# Shaping a nanobody against a pentapeptide repeat protein

The starting design is a nanobody that rests its three CDR loops and part of its framework against loops of the target, a pentapeptide repeat-containing protein from an Actinomycetes bacterium.

Target sequence: MTGENSALIVNGYTIEPGARLSGAYLTGADLAGVDLSRADLSSAHLSGANLSGANLTGTTLTGADLTDANLSGAQLSDSYLTGAHMTGSDLSDADLTRANMRGALLADATTTGAILTDTYLPRGFSADK

Starting nanobody: EVQLVESGGGLVQPGGSLRLSCTTSTSLSSIDTVGWYRQAPGKQRELVASILSTGRPGYADSMKGRFTISRDNARNTVFLEMNNLTTEDTAVYYCNALLRDSRGEWQDYWGQGTQVTVSS

Computed backbone of the complex, before any changes:
Amino acid sequence: MTGENSALIVNGYTIEPGARLSGAYLTGADLAGVDLSRADLSSAHLSGANLSGANLTGTTLTGADLTDANLSGAQLSDSYLTGAHMTGSDLSDADLTRANMRGALLADATTTGAILTDTYLPRGFSADK
Amino acid sequence: EVQLVESGGGLVQPGGSLRLSCTTSTSLSSIDTVGWYRQAPGKQRELVASILSTGRPGYADSMKGRFTISRDNARNTVFLEMNNLTTEDTAVYYCNALLRDSRGEWQDYWGQGTQVTVSS
């Protein structure tokens, strides 16, 4: 019975692997620990959202607004963050292995403990010391 | 295919201001991110500012509040207002558009650039 209730609805959107959420209005949404692996979140409104511990493996976040989002401990391996605004975001302990962050804005982001193996980082980026 | 045309560059004295324009051949609402990049002689191209399809402007750390990016959807134009310019701002400034092509693949389209020279 519990498996049949795996669908999660946030702001009218179904939250699940492979979800088609391009442009979705998720500002400030509570998405902690959700599975959005392989989802399309391109251009989504995610400022201030809580994505801590979320599975975002292979997720497309191109052009997404992640300003001040909590991505602590998120699984972002193989994700596309190209051109995303991540200003002020918390990426502490996030797994960014093989993530594409070309053109992303990371001003004031926190990256303590983030895994940056084979990550395509924006020019001039320095991980927190 | 998307065409980008930059204008508004030129010669300006230190402390001066310039407004760059980038006009796109397609609606701005169909472009996920429009960015202004710059490349000084002998340096790598660097992101200056970008604006999302959502309307949110954003800036690289190094811009220190001197630059403002904005857009006019009716004219398919993105602006970069640059204030308090120094010789360190001398570069070719490029507009970039990031969007899906007709096959659904993410592509970058680049303008030809506009020269900004800050010199006394």

Residues are numbered sequentially along each chain, not by an antibody scheme. CDR1 meets target Ser43 and Gly83, CDR2 covers target Asp65 and His85, and CDR3 lies over target Thr60, Thr62 and Thr82. All structures and outcomes here are computational predictions, and none has been measured.

## Across the three CDR loops

What does D32N do in CDR1?

It underperforms the starting design in silico. Like Asp32, Asn32 hydrogen-bonds to target Ser43, and it adds packing and a backbone hydrogen bond at target Thr62. These gains do not explain the setback, and Asp32 stays.

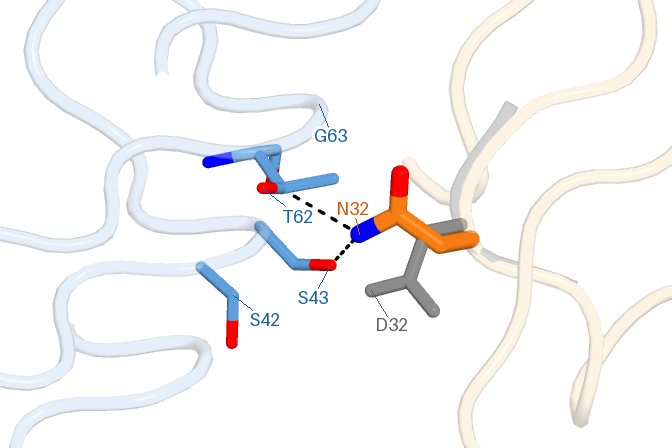
D32N is shown with the old side chain in gray, the new one in orange, and target Ser42, Ser43, Thr62 and Gly63 in blue. These views use one predicted model apiece and draw its polar contacts as dashes; the text follows the consensus of the predictions, so the two can differ.

How does W106F fare in CDR3?

This design outperforms the start in silico and becomes the running best. Phe106 lies against target Ser42, Thr60 and Thr62, just as Trp106 does. With the partners unchanged, the smaller ring may simply fit these short side chains better.

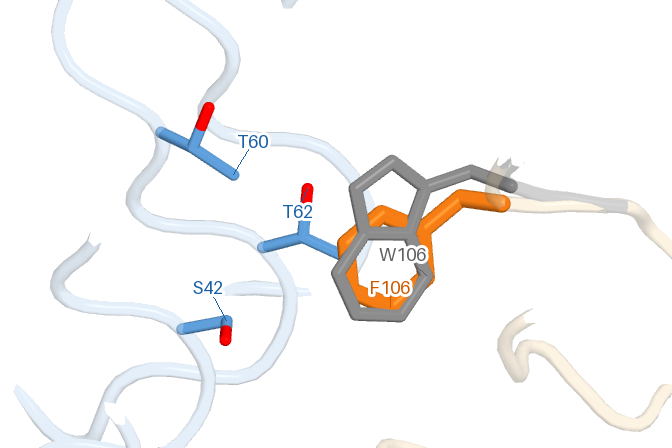
W106F is shown with target Ser42, Thr60 and Thr62.

What follows from L52F in CDR2?

In silico, it underperforms the running best by a wide margin. Leu52 nestles against target Gly63, Asp65 and His85, whereas the Phe52 design cannot be placed reliably. A rigid ring may be too bulky here.

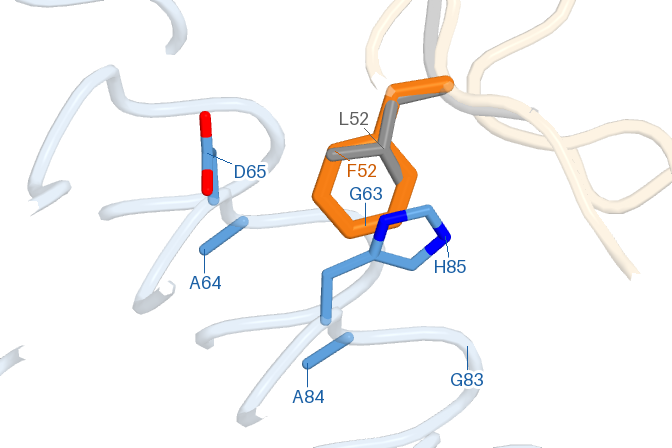
L52F is overlaid on the earlier pose, near target Gly63, Asp65 and His85.

And T54W, in the same loop?

The computed result is a tie, so Thr54 stays. Threonine touches target His45, and tryptophan also reaches Ser43 and Asp65. Meanwhile, binder Thr33 loses its packing against target Gly83, which may offset the wider contact.

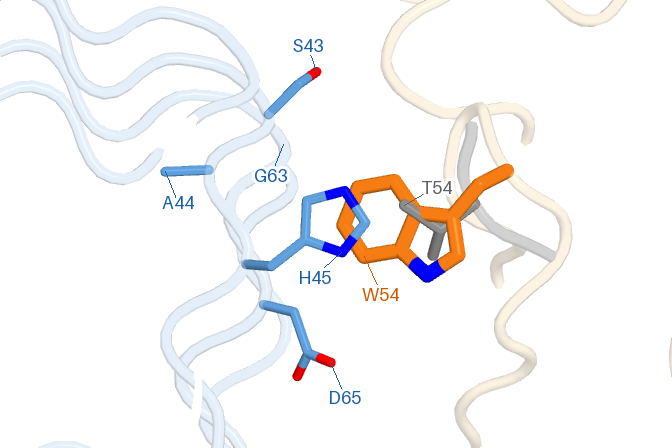
T54W appears beside target Ser43, His45 and Asp65.

What happens with F106L?

The design underperforms in silico, and Phe106 is kept. Leucine leaves the ring's partners, target Ser42, Thr60 and Thr62, for Thr82. Binder Leu98 also loses target Thr62, although binder Asp32 and Arg100 pick up Thr62 and Thr60, respectively. A flat ring probably covers this patch better than a branched chain.

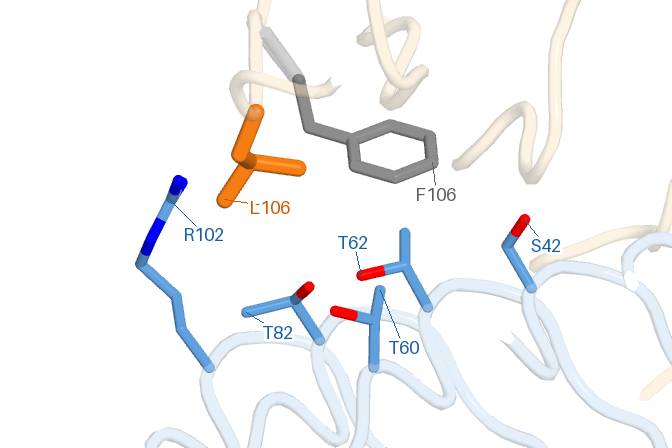
F106L is drawn with target Ser42, Thr60, Thr62 and Thr82.

## Around target Gly83, His85 and Leu105

How does L52Y compare with the running best?

It underperforms heavily in silico. Leucine's fit against target Gly63, Asp65 and His85 gives way to a complex with no dependable arrangement. Tyrosine resembles phenylalanine in this, suggesting that the ring is the difficulty.

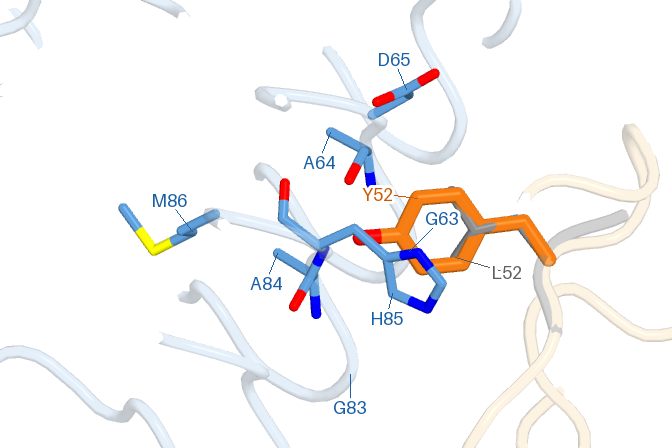
L52Y is overlaid on the earlier pose, near target Gly63, Asp65 and His85.

What is the effect of Y59F in CDR2?

The design is level with the running best in silico and is not kept. Either ring only grazes target Leu105 and Ala107, so the hydroxyl appears to matter little.

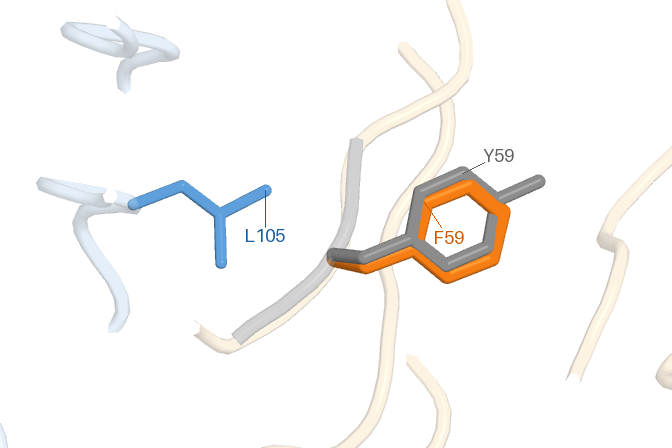
Y59F is shown near target Leu105.

Where does T33V in CDR1 lead?

It outperforms the running best in silico and is carried forward with W106F. Thr33 both rests against target Gly83 and hydrogen-bonds to its backbone, while Val33 keeps only the packing. Valine has nearly the same shape, with a methyl in place of the hydroxyl. Perhaps that hydrogen bond does not repay the cost of taking the hydroxyl out of water.

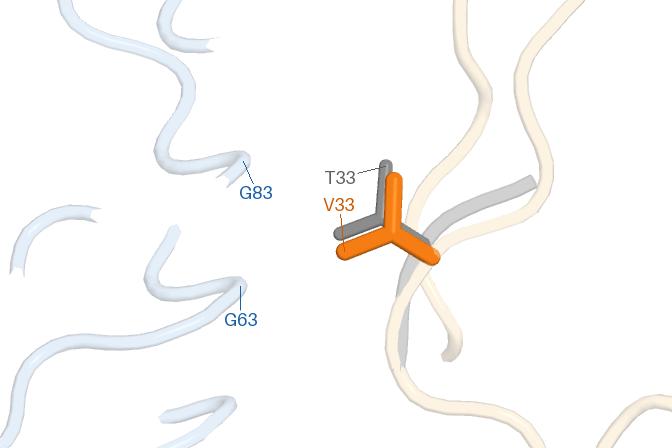
T33V appears with target Gly63 and Gly83.

What about V33G at that position?

Glycine underperforms valine in silico, so Val33 stays. With no side chain, the position loses target Gly83 and finds no lasting partner. Binder Phe106 picks up target Thr60, a contact missing from the running best, but this apparently cannot make up for the gap.

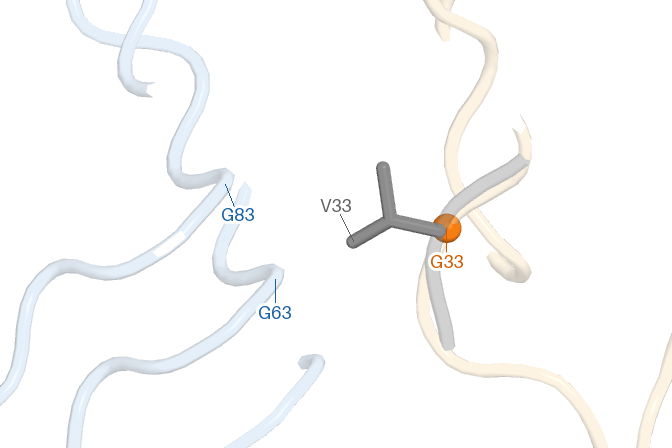
V33G appears with target Gly63 and Gly83.

How does the design respond to S50Y in CDR2?

It greatly underperforms the running best in silico. Ser50 hydrogen-bonds to target His85, whereas Tyr50 lies against target Thr62 and Gly63, with the nanobody docked differently. The original arrangement probably lacks room for so large a side chain.

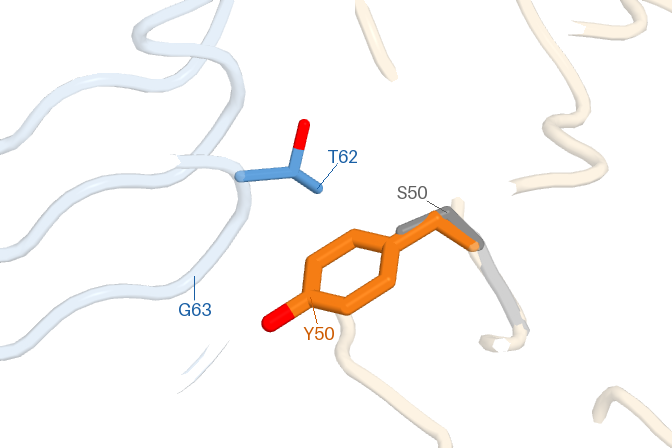
S50Y is shown with target Thr62 and Gly63, the old binder overlaid on the new pose.

## Around target Thr62, Asp65 and Thr82

What does L98H bring to CDR3?

This substitution underperforms in silico. Leu98 spans target Thr62 and Thr82, but His98 holds only Thr82. Binder Val33 gains target Gly63 and binder Phe106 gains Thr60, yet the polar imidazole seems a poorer partner than leucine for the threonines' methyl groups.

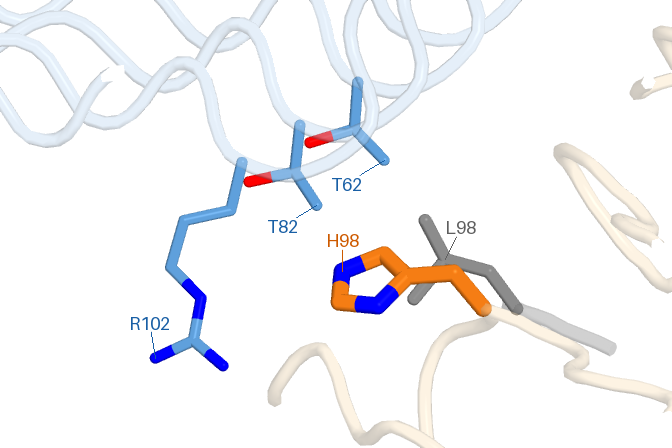
L98H is drawn with target Thr62, Thr82 and Arg102.

How does L52F fare now that Val33 is in place?

Again it underperforms severely in silico. Leucine's packing against target Gly63, Asp65 and His85 is replaced by an uncertain placement, so the change in CDR1 does not seem to make room for a ring.

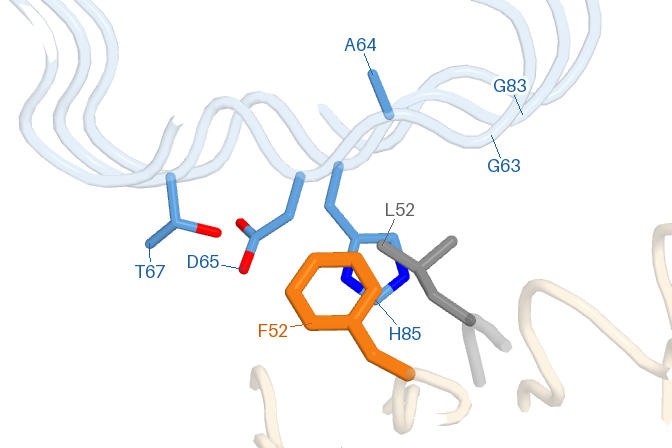
L52F is shown with target Gly63, Asp65 and His85.

And the smaller side chain of L52V?

In silico, this design also underperforms by a large margin. The nanobody shifts, leaving Val52 away from leucine's partners and just brushing target Ser22, while binder Gln44 loses its packing against target Arg123. Valine may be too short where the rings are too bulky, which points to a need for leucine's particular shape.

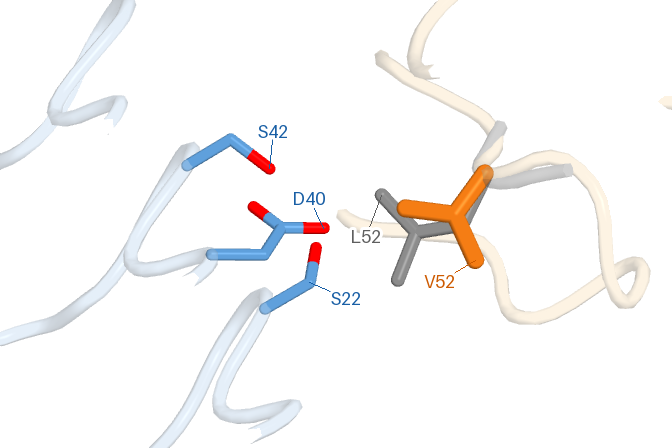
L52V is shown with target Ser22, Asp40 and Ser42, the old binder overlaid on the new pose.

What comes of L98I?

It matches the running best in silico, and Leu98 is retained. Isoleucine only skims target Thr62, Thr82 and Gly83, where leucine packs against both threonines, and binder Phe106 gains target Thr60. Similar hydrophobic bulk may be enough despite the looser contact.

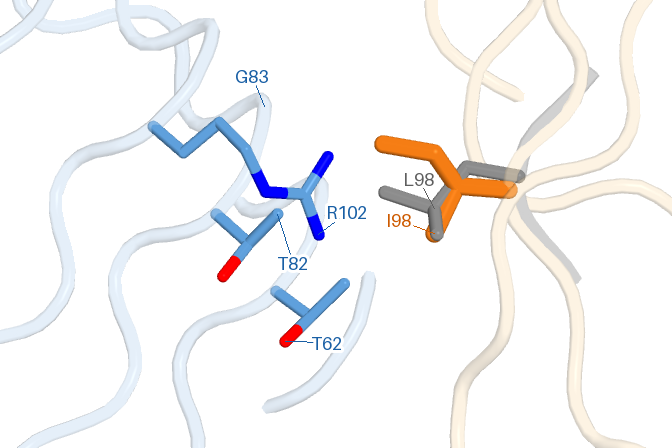
L98I appears beside target Thr62, Thr82 and Gly83.

How does R56H play out in CDR2?

The two designs perform about equally in silico, so Arg56 stays. Arginine contacts target Asp65 and Thr67 and forms a salt bridge with the former. Histidine still touches Asp65 and hydrogen-bonds to target His85, which may compensate for the lost charge pair.

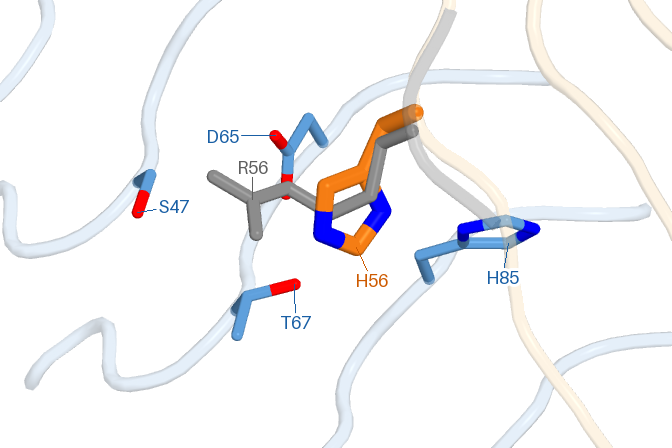
R56H is drawn with target Asp65, Thr67 and His85.

What does L98G do?

It underperforms the running best dramatically in silico. Gly98 loses target Thr62 and Thr82 and makes no stable contact. Binder Phe106 trades target Ser42 for Thr82, and binder Asp32 meets Thr62. Removing the side chain likely leaves a hollow and may loosen the loop.

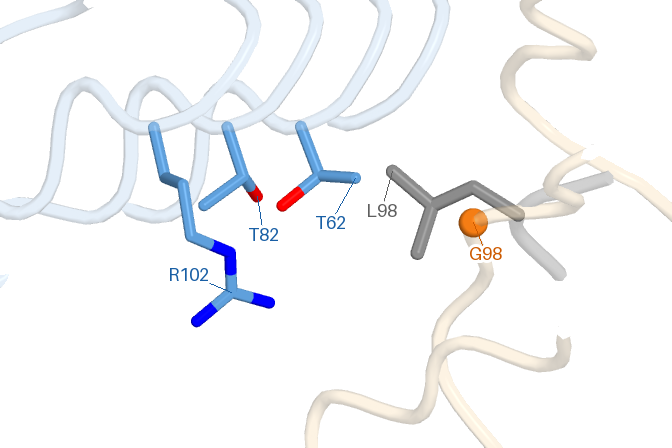
L98G is shown with target Thr62, Thr82 and Arg102.

## The whole interface

The best design overall carries T33V and W106F. It far outperforms the start in silico, and its interface is predicted with confidence.

Final nanobody: EVQLVESGGGLVQPGGSLRLSCTTSTSLSSIDVVGWYRQAPGKQRELVASILSTGRPGYADSMKGRFTISRDNARNTVFLEMNNLTTEDTAVYYCNALLRDSRGEFQDYWGQGTQVTVSS

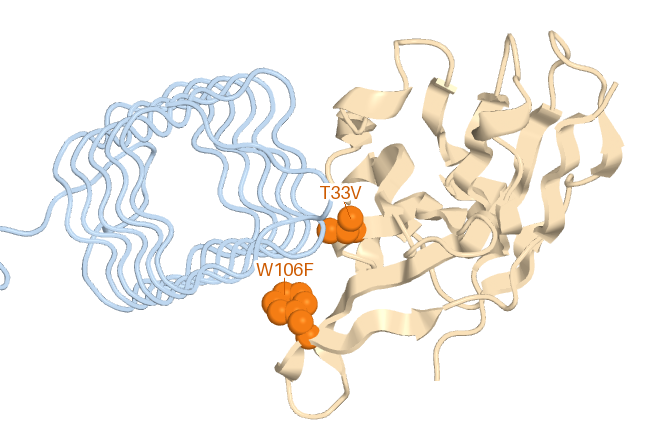
The final complex has the target in pale blue and the binder in pale orange, with the T33V and W106F side chains as orange spheres.

The predictions favor closely sized nonpolar side chains over this target's glycines and threonines. On the binder, that means leucine at 52, leucine or isoleucine at 98, valine at 33, and phenylalanine ahead of tryptophan or leucine at 106. Small, polar Ser50 suits its place beside target His85.

Around this core, the model pairs binder Arg100 with target Asp40 and binder Asp108 with target Arg102, while framework Gln44 meets target Arg123 and Leu47 meets target Gly103 and Leu105. No substitution tests those binder residues. Binder positions 54, 56 and 59 tolerate the changes tried without benefit, and aspartate is preferred to asparagine at 32.

The predictions argue against aromatic rings at binder positions 50 and 52, a shorter chain at 52, histidine at 98, and glycine at 33 or 98. They favor a side chain that fits its space over one that merely adds contacts.